A binder for this site has to cover a strip of greasy helical side chains while accommodating the lysines and acids that border it. The target is a ferritin family protein from Geoalkalibacter, and the binder is a helical minibinder of 69 residues. The structures here are computed, and every statement about binding is a prediction drawn from the modeled interface, not a measurement.

Target sequence: MNTLLKICCEVERTVAAIYHQLAEDQTLSLEVRSMFRELARDEEDHAIQLECALEVPRELMESQVEVDAALGKAQSLLEKARLILDGLERHPISQADVLKISMELEKNFREMHLFALVTFPDEKTKKMFSRFARYEADHLALLKTFRKGYAPVS

Starting binder: MPKTLEEKKKAMEENWRKVEELLAKASSLSEEEKEEFRQKLIFLNLMFLLNEDDDDYEEFVAKLAKKVQ

The predicted pose of the binder on its target:
Amino acid sequence: MNTLLKICCEVERTVAAIYHQLAEDQTLSLEVRSMFRELARDEEDHAIQLECALEVPRELMESQVEVDAALGKAQSLLEKARLILDGLERHPISQADVLKISMELEKNFREMHLFALVTFPDEKTKKMFSRFARYEADHLALLKTFRKGYAPVS
Amino acid sequence: MPKTLEEKKKAMEENWRKVEELLAKASSLSEEEKEEFRQKLIFLNLMFLLNEDDDDYEEFVAKLAKKVQ
Repeated sequence: MNTLLKICCEVERTVAAIYHQLAEDQTLSLEVRSMFRELARDEEDHAIQLECALEVPRELMESQVEVDAALGKAQSLLEKARLILDGLERHPISQADVLKISMELEKNFREMHLFALVTFPDEKTKKMFSRFARYEADHLALLKTFRKGYAPVS
Repeated sequence: MPKTLEEKKKAMEENWRKVEELLAKASSLSEEEKEEFRQKLIFLNLMFLLNEDDDDYEEFVAKLAKKVQ
């Protein structure tokens, strides 16, 4: 049983839920909501890929130190994502602040995927995590574009 | 050394307790103004959770404390 893949899948689904909550927030502009809808779909697709990966027998490549570090990152991010979702459900936050939170979330998410990458010996799983990290970089670039368009400086 | 998740959660809870005490004493603020401070606190706590940046929180608390009679 691969605990790391299971936790990563839970993170993907929790982050998808965050972006889904934001996509439905009527205080956000239509363009920003549409962007979050696309981000949510990306994370849901990543969760499906992780579920498929769980059905493949494998061995972990690594020292216990590398596995422990990756598990720590994933477990920490899962709890952080759950706290963010709870906070956003309870307390509306400005569009500028939501974009900034989302950017920092994507940075943490990319780090989790890069830590997970090094624990697997098989090339297919490594490539999967590398693609996920590339998606977070693309998401971060897109979020930066919306932040610049809505910056409080005129 | 970065703070552990448990240390961050404890700090976030203390931030809430401190800010709600100040809001209860800030009789000059409308309920709408108090809610704006709560919304900003949520943002600051979430940024602290993700990034460990505390500077804006101390400035925020100082501004709120000036509203207390």

On the target, Leu83, Ile84, Leu88, Ile101 and Leu105 supply hydrocarbon, while Glu79, Lys80, Asp97, Lys100 and Glu104 supply charge. A loop carries His91, Pro92 and Ile93. The binder lays its second helix along this surface, and its first helix meets the area around Glu79. Each variant is compared with the baseline, the best design up to that point, which is initially the starting binder.

## Variant 1: Leu50→Ile

Binder Leu50, in the second helix, rests against target Ile84, Glu104 and Leu105. With isoleucine in its place, predicted binding is sharply reduced. Ile50 keeps Ile84 and Glu104 but trades Leu105 for Ile101. Elsewhere, binder Asn51 gains a hydrogen bond to Glu104, and binder Leu5 leaves Lys80. Isoleucine branches closer to the backbone than leucine does, which probably fits this spot less well.

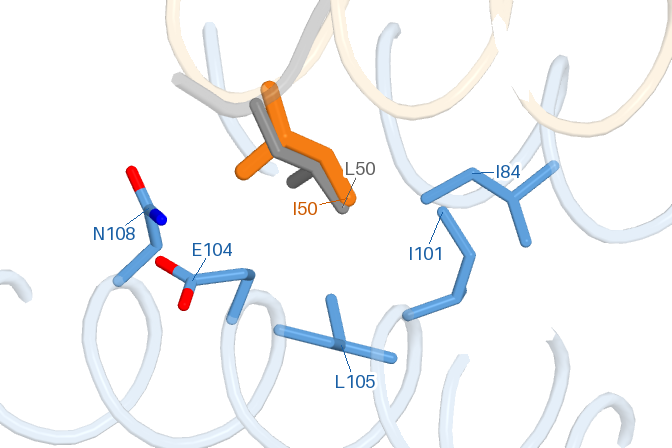
Leu50→Ile near target Ile84, Ile101, Glu104 and Leu105, with the old side chain gray, the new one orange and target residues blue. Each close-up shows one of several predicted models, with close polar atoms joined by dashes; the description keeps to bonds found in a majority of the models.

## Variant 2: Leu50→Val

The same leucine, touching target Ile84, Glu104 and Leu105, becomes valine. This variant underperforms badly in silico. No reliable bound arrangement emerges, so its contacts cannot be read. Valine shares isoleucine's early branch and is a carbon smaller, so it plausibly leaves the space underfilled.

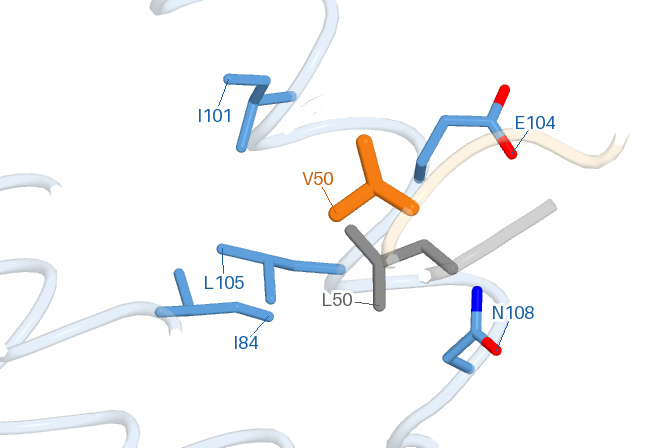
Leu50→Val beside target Ile84, Ile101, Glu104 and Leu105.

## Variant 3: Lys8→Arg and Glu35→Lys

Binder Lys8, in the first helix, lies near the like charge of target Lys80, and binder Glu35, in the second, grazes His91. Predicted binding is reduced when both are swapped. Arg8 still presents a positive charge to Lys80, while Lys35 finds no stable partner. The likely repulsion remains and a faint contact is gone, but the effects of the two swaps cannot be separated.

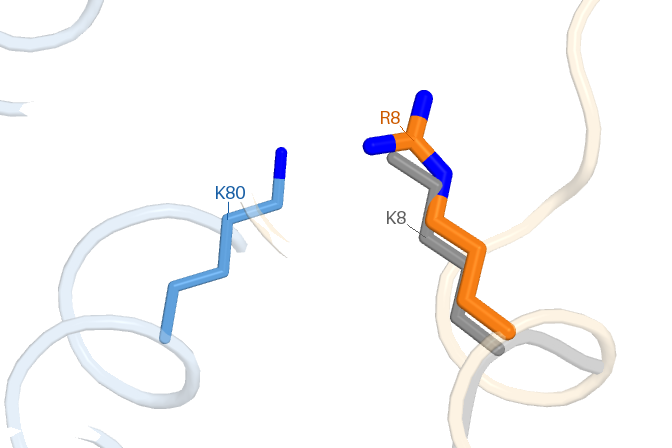
Lys8→Arg next to target Lys80.

## Variant 4: Leu49→Glu and Asn51→Ser

In the binder's second helix, Leu49 leans on target Lys80 and Leu83, and Asn51 only brushes Glu104. Together the swaps are predicted to diminish binding greatly. The complex has no dependable modeled arrangement. Glutamate could in principle pair with Lys80, but placing a charge against Leu83 may cost more than that returns. Ser51 could also contribute.

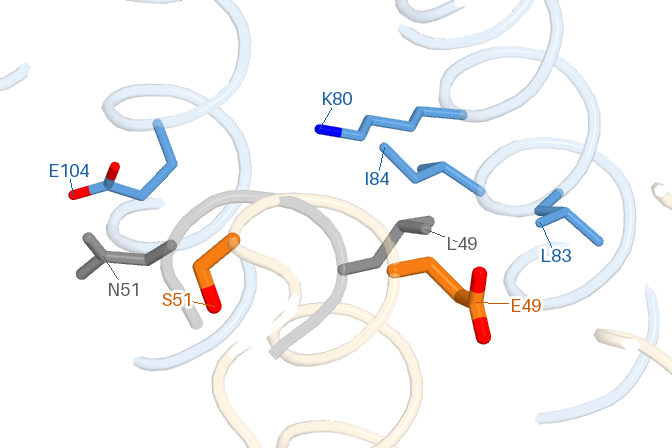
Leu49→Glu and Asn51→Ser with target Lys80, Leu83, Ile84 and Glu104.

## Variant 5: Leu5→Phe

Binder Leu5, early in the first helix, lies against target Glu79 and Lys80. The phenylalanine variant underperforms by a wide margin in silico. Phe5 retains both neighbors and also reaches Leu83, so the contacts alone do not explain the loss. A rigid ring may be awkward to accommodate here.

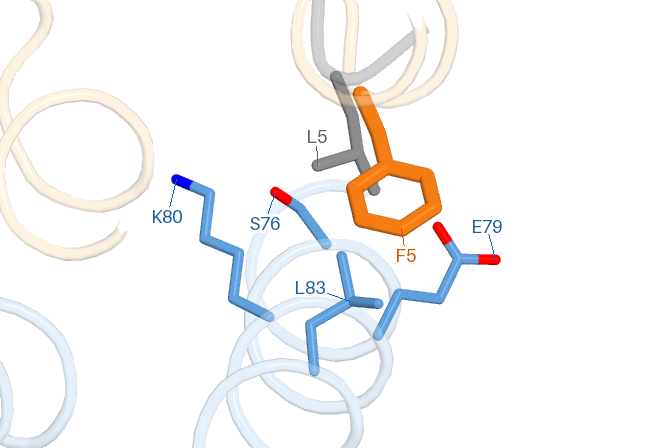
Leu5→Phe among target Ser76, Glu79, Lys80 and Leu83.

## Variant 6: Lys8→Arg and Leu50→Met

This variant changes binder Lys8, close to target Lys80, along with Leu50, which meets Ile84, Glu104 and Leu105. Predicted binding is much reduced, and the binder cannot be placed with confidence. Methionine is hydrophobic but unbranched and flexible, so its result fits a preference for leucine's shape. Arg8 has appeared only alongside other swaps, however, and may share responsibility.

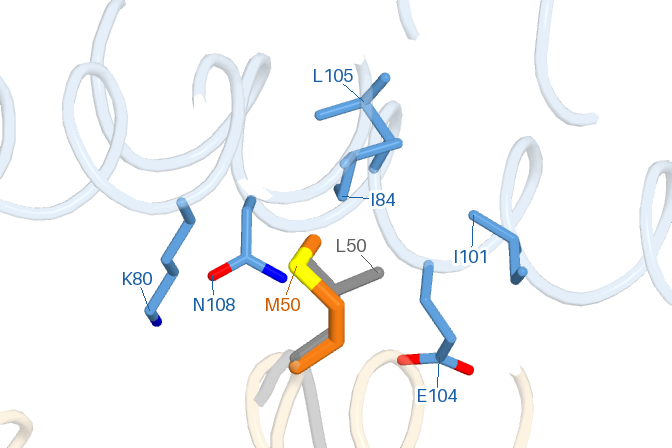
Leu50→Met with target Lys80, Ile84, Ile101, Glu104, Leu105 and Asn108.

## Variant 7: Leu5→Lys and Leu49→Ile

Binder Leu5 contacts target Glu79 and Lys80, while binder Leu49 covers Lys80 and Leu83. The pair of swaps is predicted to diminish binding markedly. Lys5 leaves its former neighbors for Leu83 and forms no salt bridge with Glu79. Ile49 adds Ile84, binder Leu46 reaches Leu88, and the backbone of binder Leu50 hydrogen-bonds to Lys80. Extra positive charge near Lys80 or altered branching at position 49 could outweigh these gains.

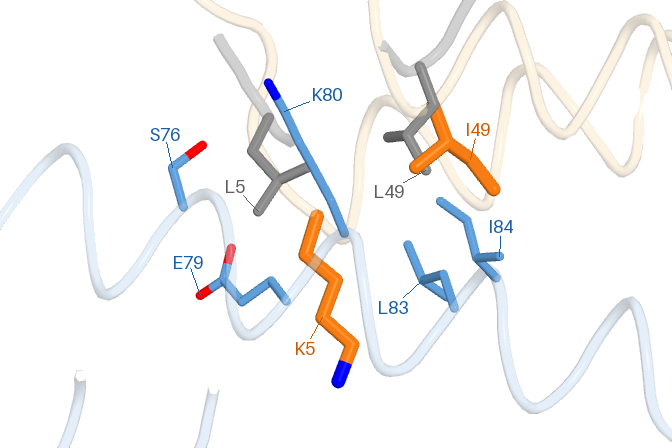
Leu5→Lys and Leu49→Ile near target Glu79, Lys80, Leu83 and Ile84.

## Variant 8: Leu5→Ile and Leu46→Ile

Binder Leu5 sits against target Glu79 and Lys80, and Leu46, in the second helix, nestles against Ile84 and Ile101. This variant outperforms the starting binder in silico, so both swaps enter the baseline. Ile5 keeps the same partners, whereas Ile46 adds Leu88 to its own. Binder Gln39 also gains a hydrogen bond to the backbone of target Pro92. Fuller coverage of the hydrophobic strip is a plausible reason, though neither swap is tested alone.

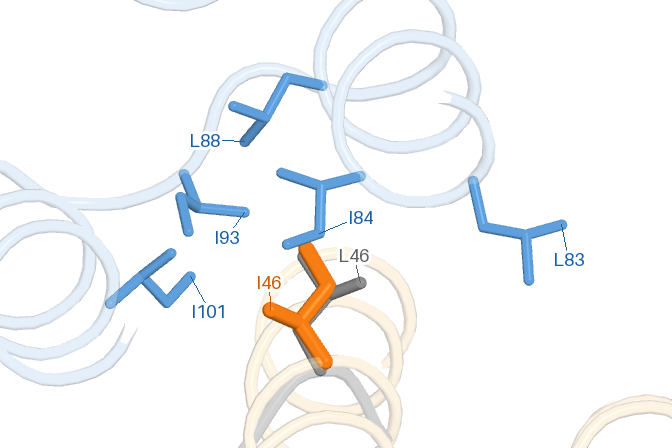
Leu46→Ile amid target Leu83, Ile84, Leu88, Ile93 and Ile101.

## Variant 9: Arg38→His and Phe43→Leu

Both positions are in the binder's second helix. Arg38 has no lasting target contact, while Phe43 spreads across target Ile93, Asp97, Lys100 and Ile101. With the two swaps, predicted binding is strongly reduced. His38 is likewise unengaged, and Leu43 holds only Asp97 and Ile101. The salt bridge from binder Lys40 to Asp97 also disappears. Loss of the broad aromatic face is the likelier cause, although it is not isolated.

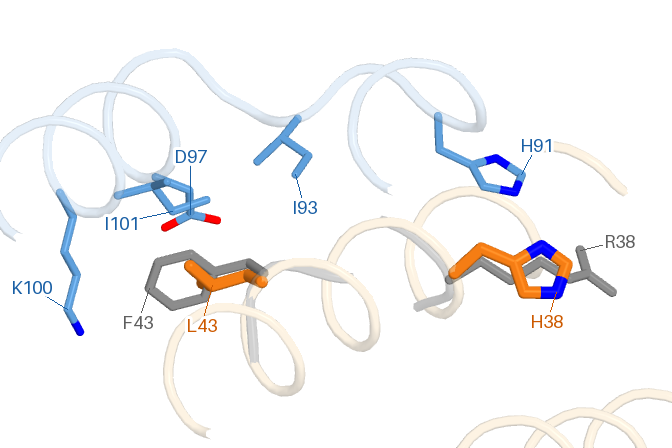
Phe43→Leu and Arg38→His with target His91, Ile93, Asp97, Lys100 and Ile101.

## Variant 10: Ile42→Leu

Binder Ile42, in the second helix, faces target Gly87, His91 and Ile93, where a helix gives way to the loop. Leucine is predicted to boost binding, and it joins the baseline. Leu42 keeps those neighbors and takes up Leu88, which binder Ile46 gives up. Binder Trp16 now touches His91, the Leu50 backbone hydrogen-bonds to Asn108, and Asn51 hydrogen-bonds to Glu104. Leucine's more distant branch may fill the room beside Gly87 and let the whole helix settle better.

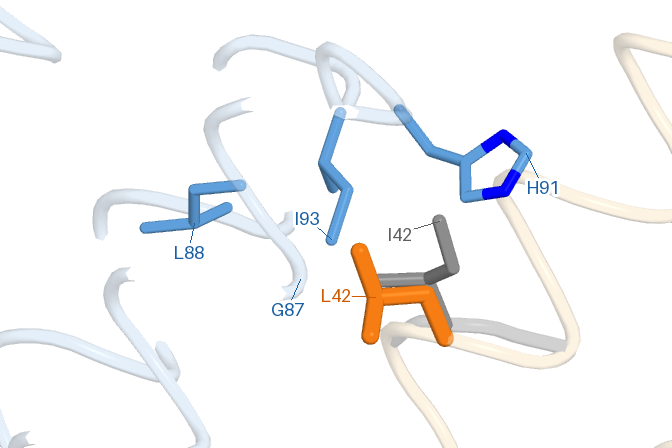
Ile42→Leu facing target Gly87, Leu88, His91 and Ile93.

## Variant 11: Glu59→Lys

Binder Glu59 is in the third helix and makes no consistent contact with the target. Reversing its charge gives a variant that underperforms in silico. Lys59 is equally out of contact, yet the hydrogen bond between binder Asn51 and target Glu104 is lost. Any effect is presumably indirect, perhaps through the binder's own charge balance.

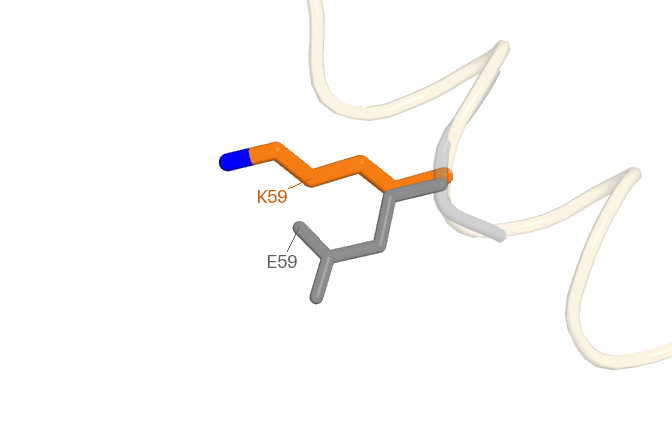
Glu59→Lys, with no target residue near enough to draw.

## Variant 12: Met47→Asp

Binder Met47, in the second helix, stretches over target Ile101 and Glu104. Aspartate here is predicted to diminish binding severely. Asp47 makes a salt bridge with Lys100 but abandons both earlier contacts. The hydrogen bonds from binder Gln39, Leu50 and Asn51 vanish, although Asn51 now rests against Glu104. The ion pair probably cannot repay uncovering Ile101 and bringing an acid toward Glu104.

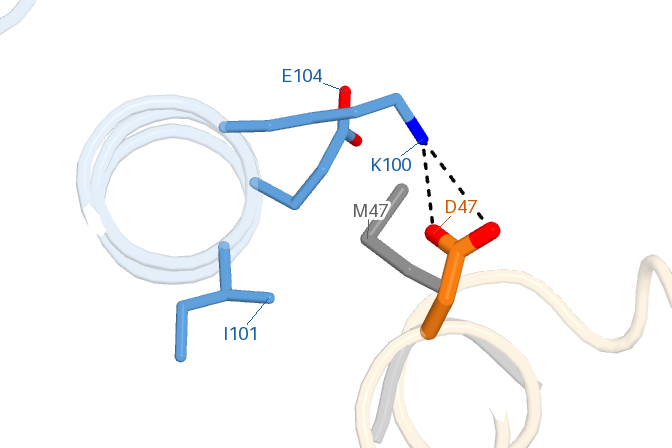
Met47→Asp near target Lys100, Ile101 and Glu104.

## Variant 13: Leu44→Phe and Met47→Asp

Binder Leu44 has no regular target partner, and it changes here together with Met47, which contacts Ile101 and Glu104. Predicted binding is far below the baseline's. Phe44 stays clear of the target, and Asp47 again pairs with Lys100 while the Gln39 and Leu50 hydrogen bonds are lost. Since aspartate alone gives a large drop, it is probably sufficient to explain this one.

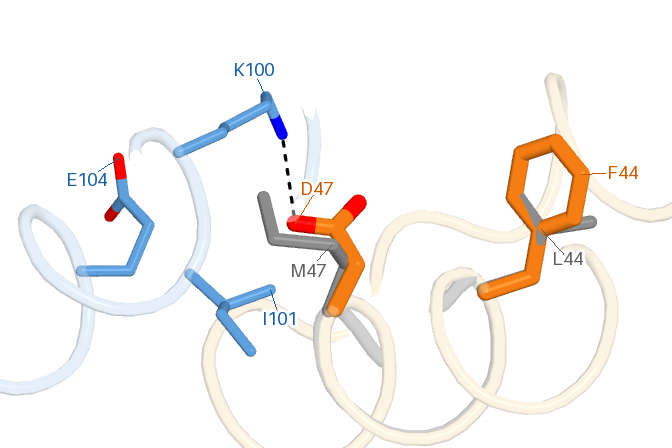
Met47→Asp and Leu44→Phe with target Lys100, Ile101 and Glu104.

## Variant 14: Leu50→Ile

In the current baseline, binder Leu50 touches target Ile84, Glu104 and Leu105, and its backbone hydrogen-bonds to Asn108. Isoleucine underperforms in silico in this setting too, though less steeply than before. Ile50 loses Leu105, its backbone bond shifts to Lys80, and binder Met47 slips off Ile101. Losing Leu105 in both settings suggests that leucine's reach matters.

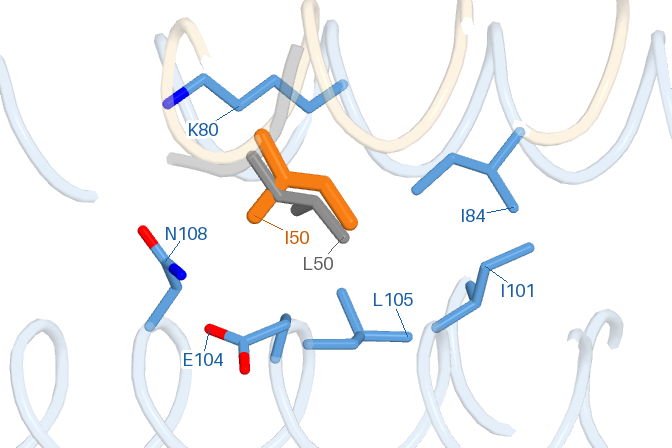
Leu50→Ile among target Lys80, Ile84, Ile101, Glu104, Leu105 and Asn108.

## Variant 15: Glu35→Tyr

Binder Glu35 forms a hydrogen bond with target His91 in this baseline. Replacing it with tyrosine is predicted to diminish binding. Tyr35 merely skims Pro92, and the backbone bond from binder Leu50 to Asn108 is also lost. A carboxylate seems to suit the histidine better, which would fit the earlier variant containing Lys35 as well.

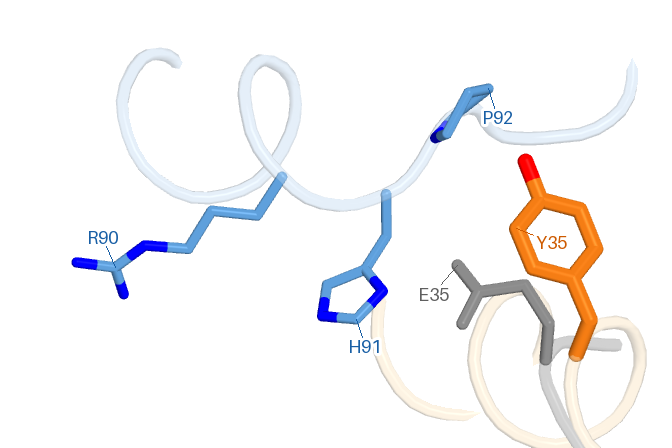
Glu35→Tyr beside target Arg90, His91 and Pro92.

## Variant 16: Val19→Ile

Binder Val19, in the first helix, has no persistent contact with the target. With isoleucine there, predicted binding is greatly reduced. Ile19 does not engage the target either, so the contacts offer no explanation. The added carbon might disturb how the binder's own helices fit together.

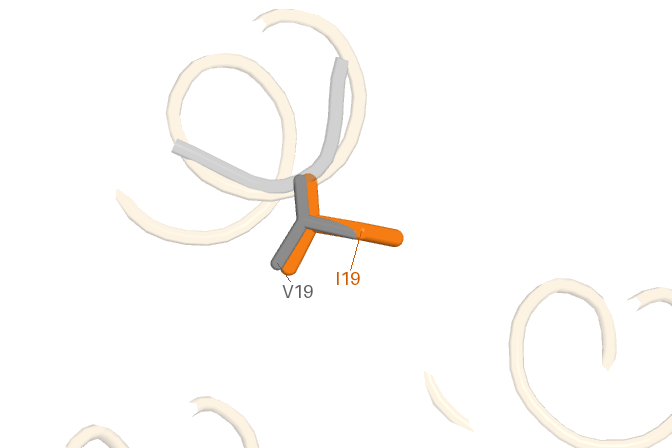
Val19→Ile, with no target residue within drawing range.

## The resulting design

The best design overall is variant 10, which carries Leu5→Ile, Ile42→Leu and Leu46→Ile. It far outperforms the starting binder in silico, and its interface is modeled with confidence.

Final binder: MPKTIEEKKKAMEENWRKVEELLAKASSLSEEEKEEFRQKLLFLNIMFLLNEDDDDYEEFVAKLAKKVQ

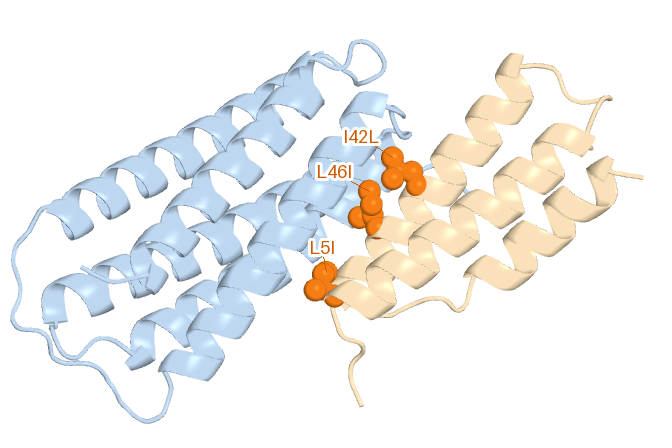
The whole final complex, with the target pale blue, the binder pale orange and side chains that differ from the start as orange spheres.

## What this target wants

The predictions favor a precisely shaped hydrophobic face on the binder's second helix. Leu42 fills the space by target Gly87 and Leu88, Phe43 spans Ile93 to Ile101, and Ile46 meets Ile84 and Ile101. Met47 covers Ile101, Leu49 lies on Lys80 and Leu83, and Leu50 reaches Leu105. On the first helix, a medium-sized aliphatic residue at position 5 suits Glu79 and Lys80. The evidence is most direct for leucine at 42 and 50 and for methionine over aspartate at 47, while the preferences at 43, 46 and 49 rest on paired swaps.

Polar contacts frame this face in the model. Binder Lys9 and Lys40 form salt bridges with target Glu79 and Asp97. Binder Glu35 hydrogen-bonds to His91, Gln39 to the Pro92 backbone, Asn51 to Glu104, and the Leu50 backbone to Asn108.

The predictions disfavor acids within the hydrophobic face, even where a salt bridge forms, along with early branching at position 50, phenylalanine at 5 and tyrosine at 35. They also argue against treating leucine and isoleucine as interchangeable, or assuming that residues away from the target, such as binder Val19 and Glu59, are free to change.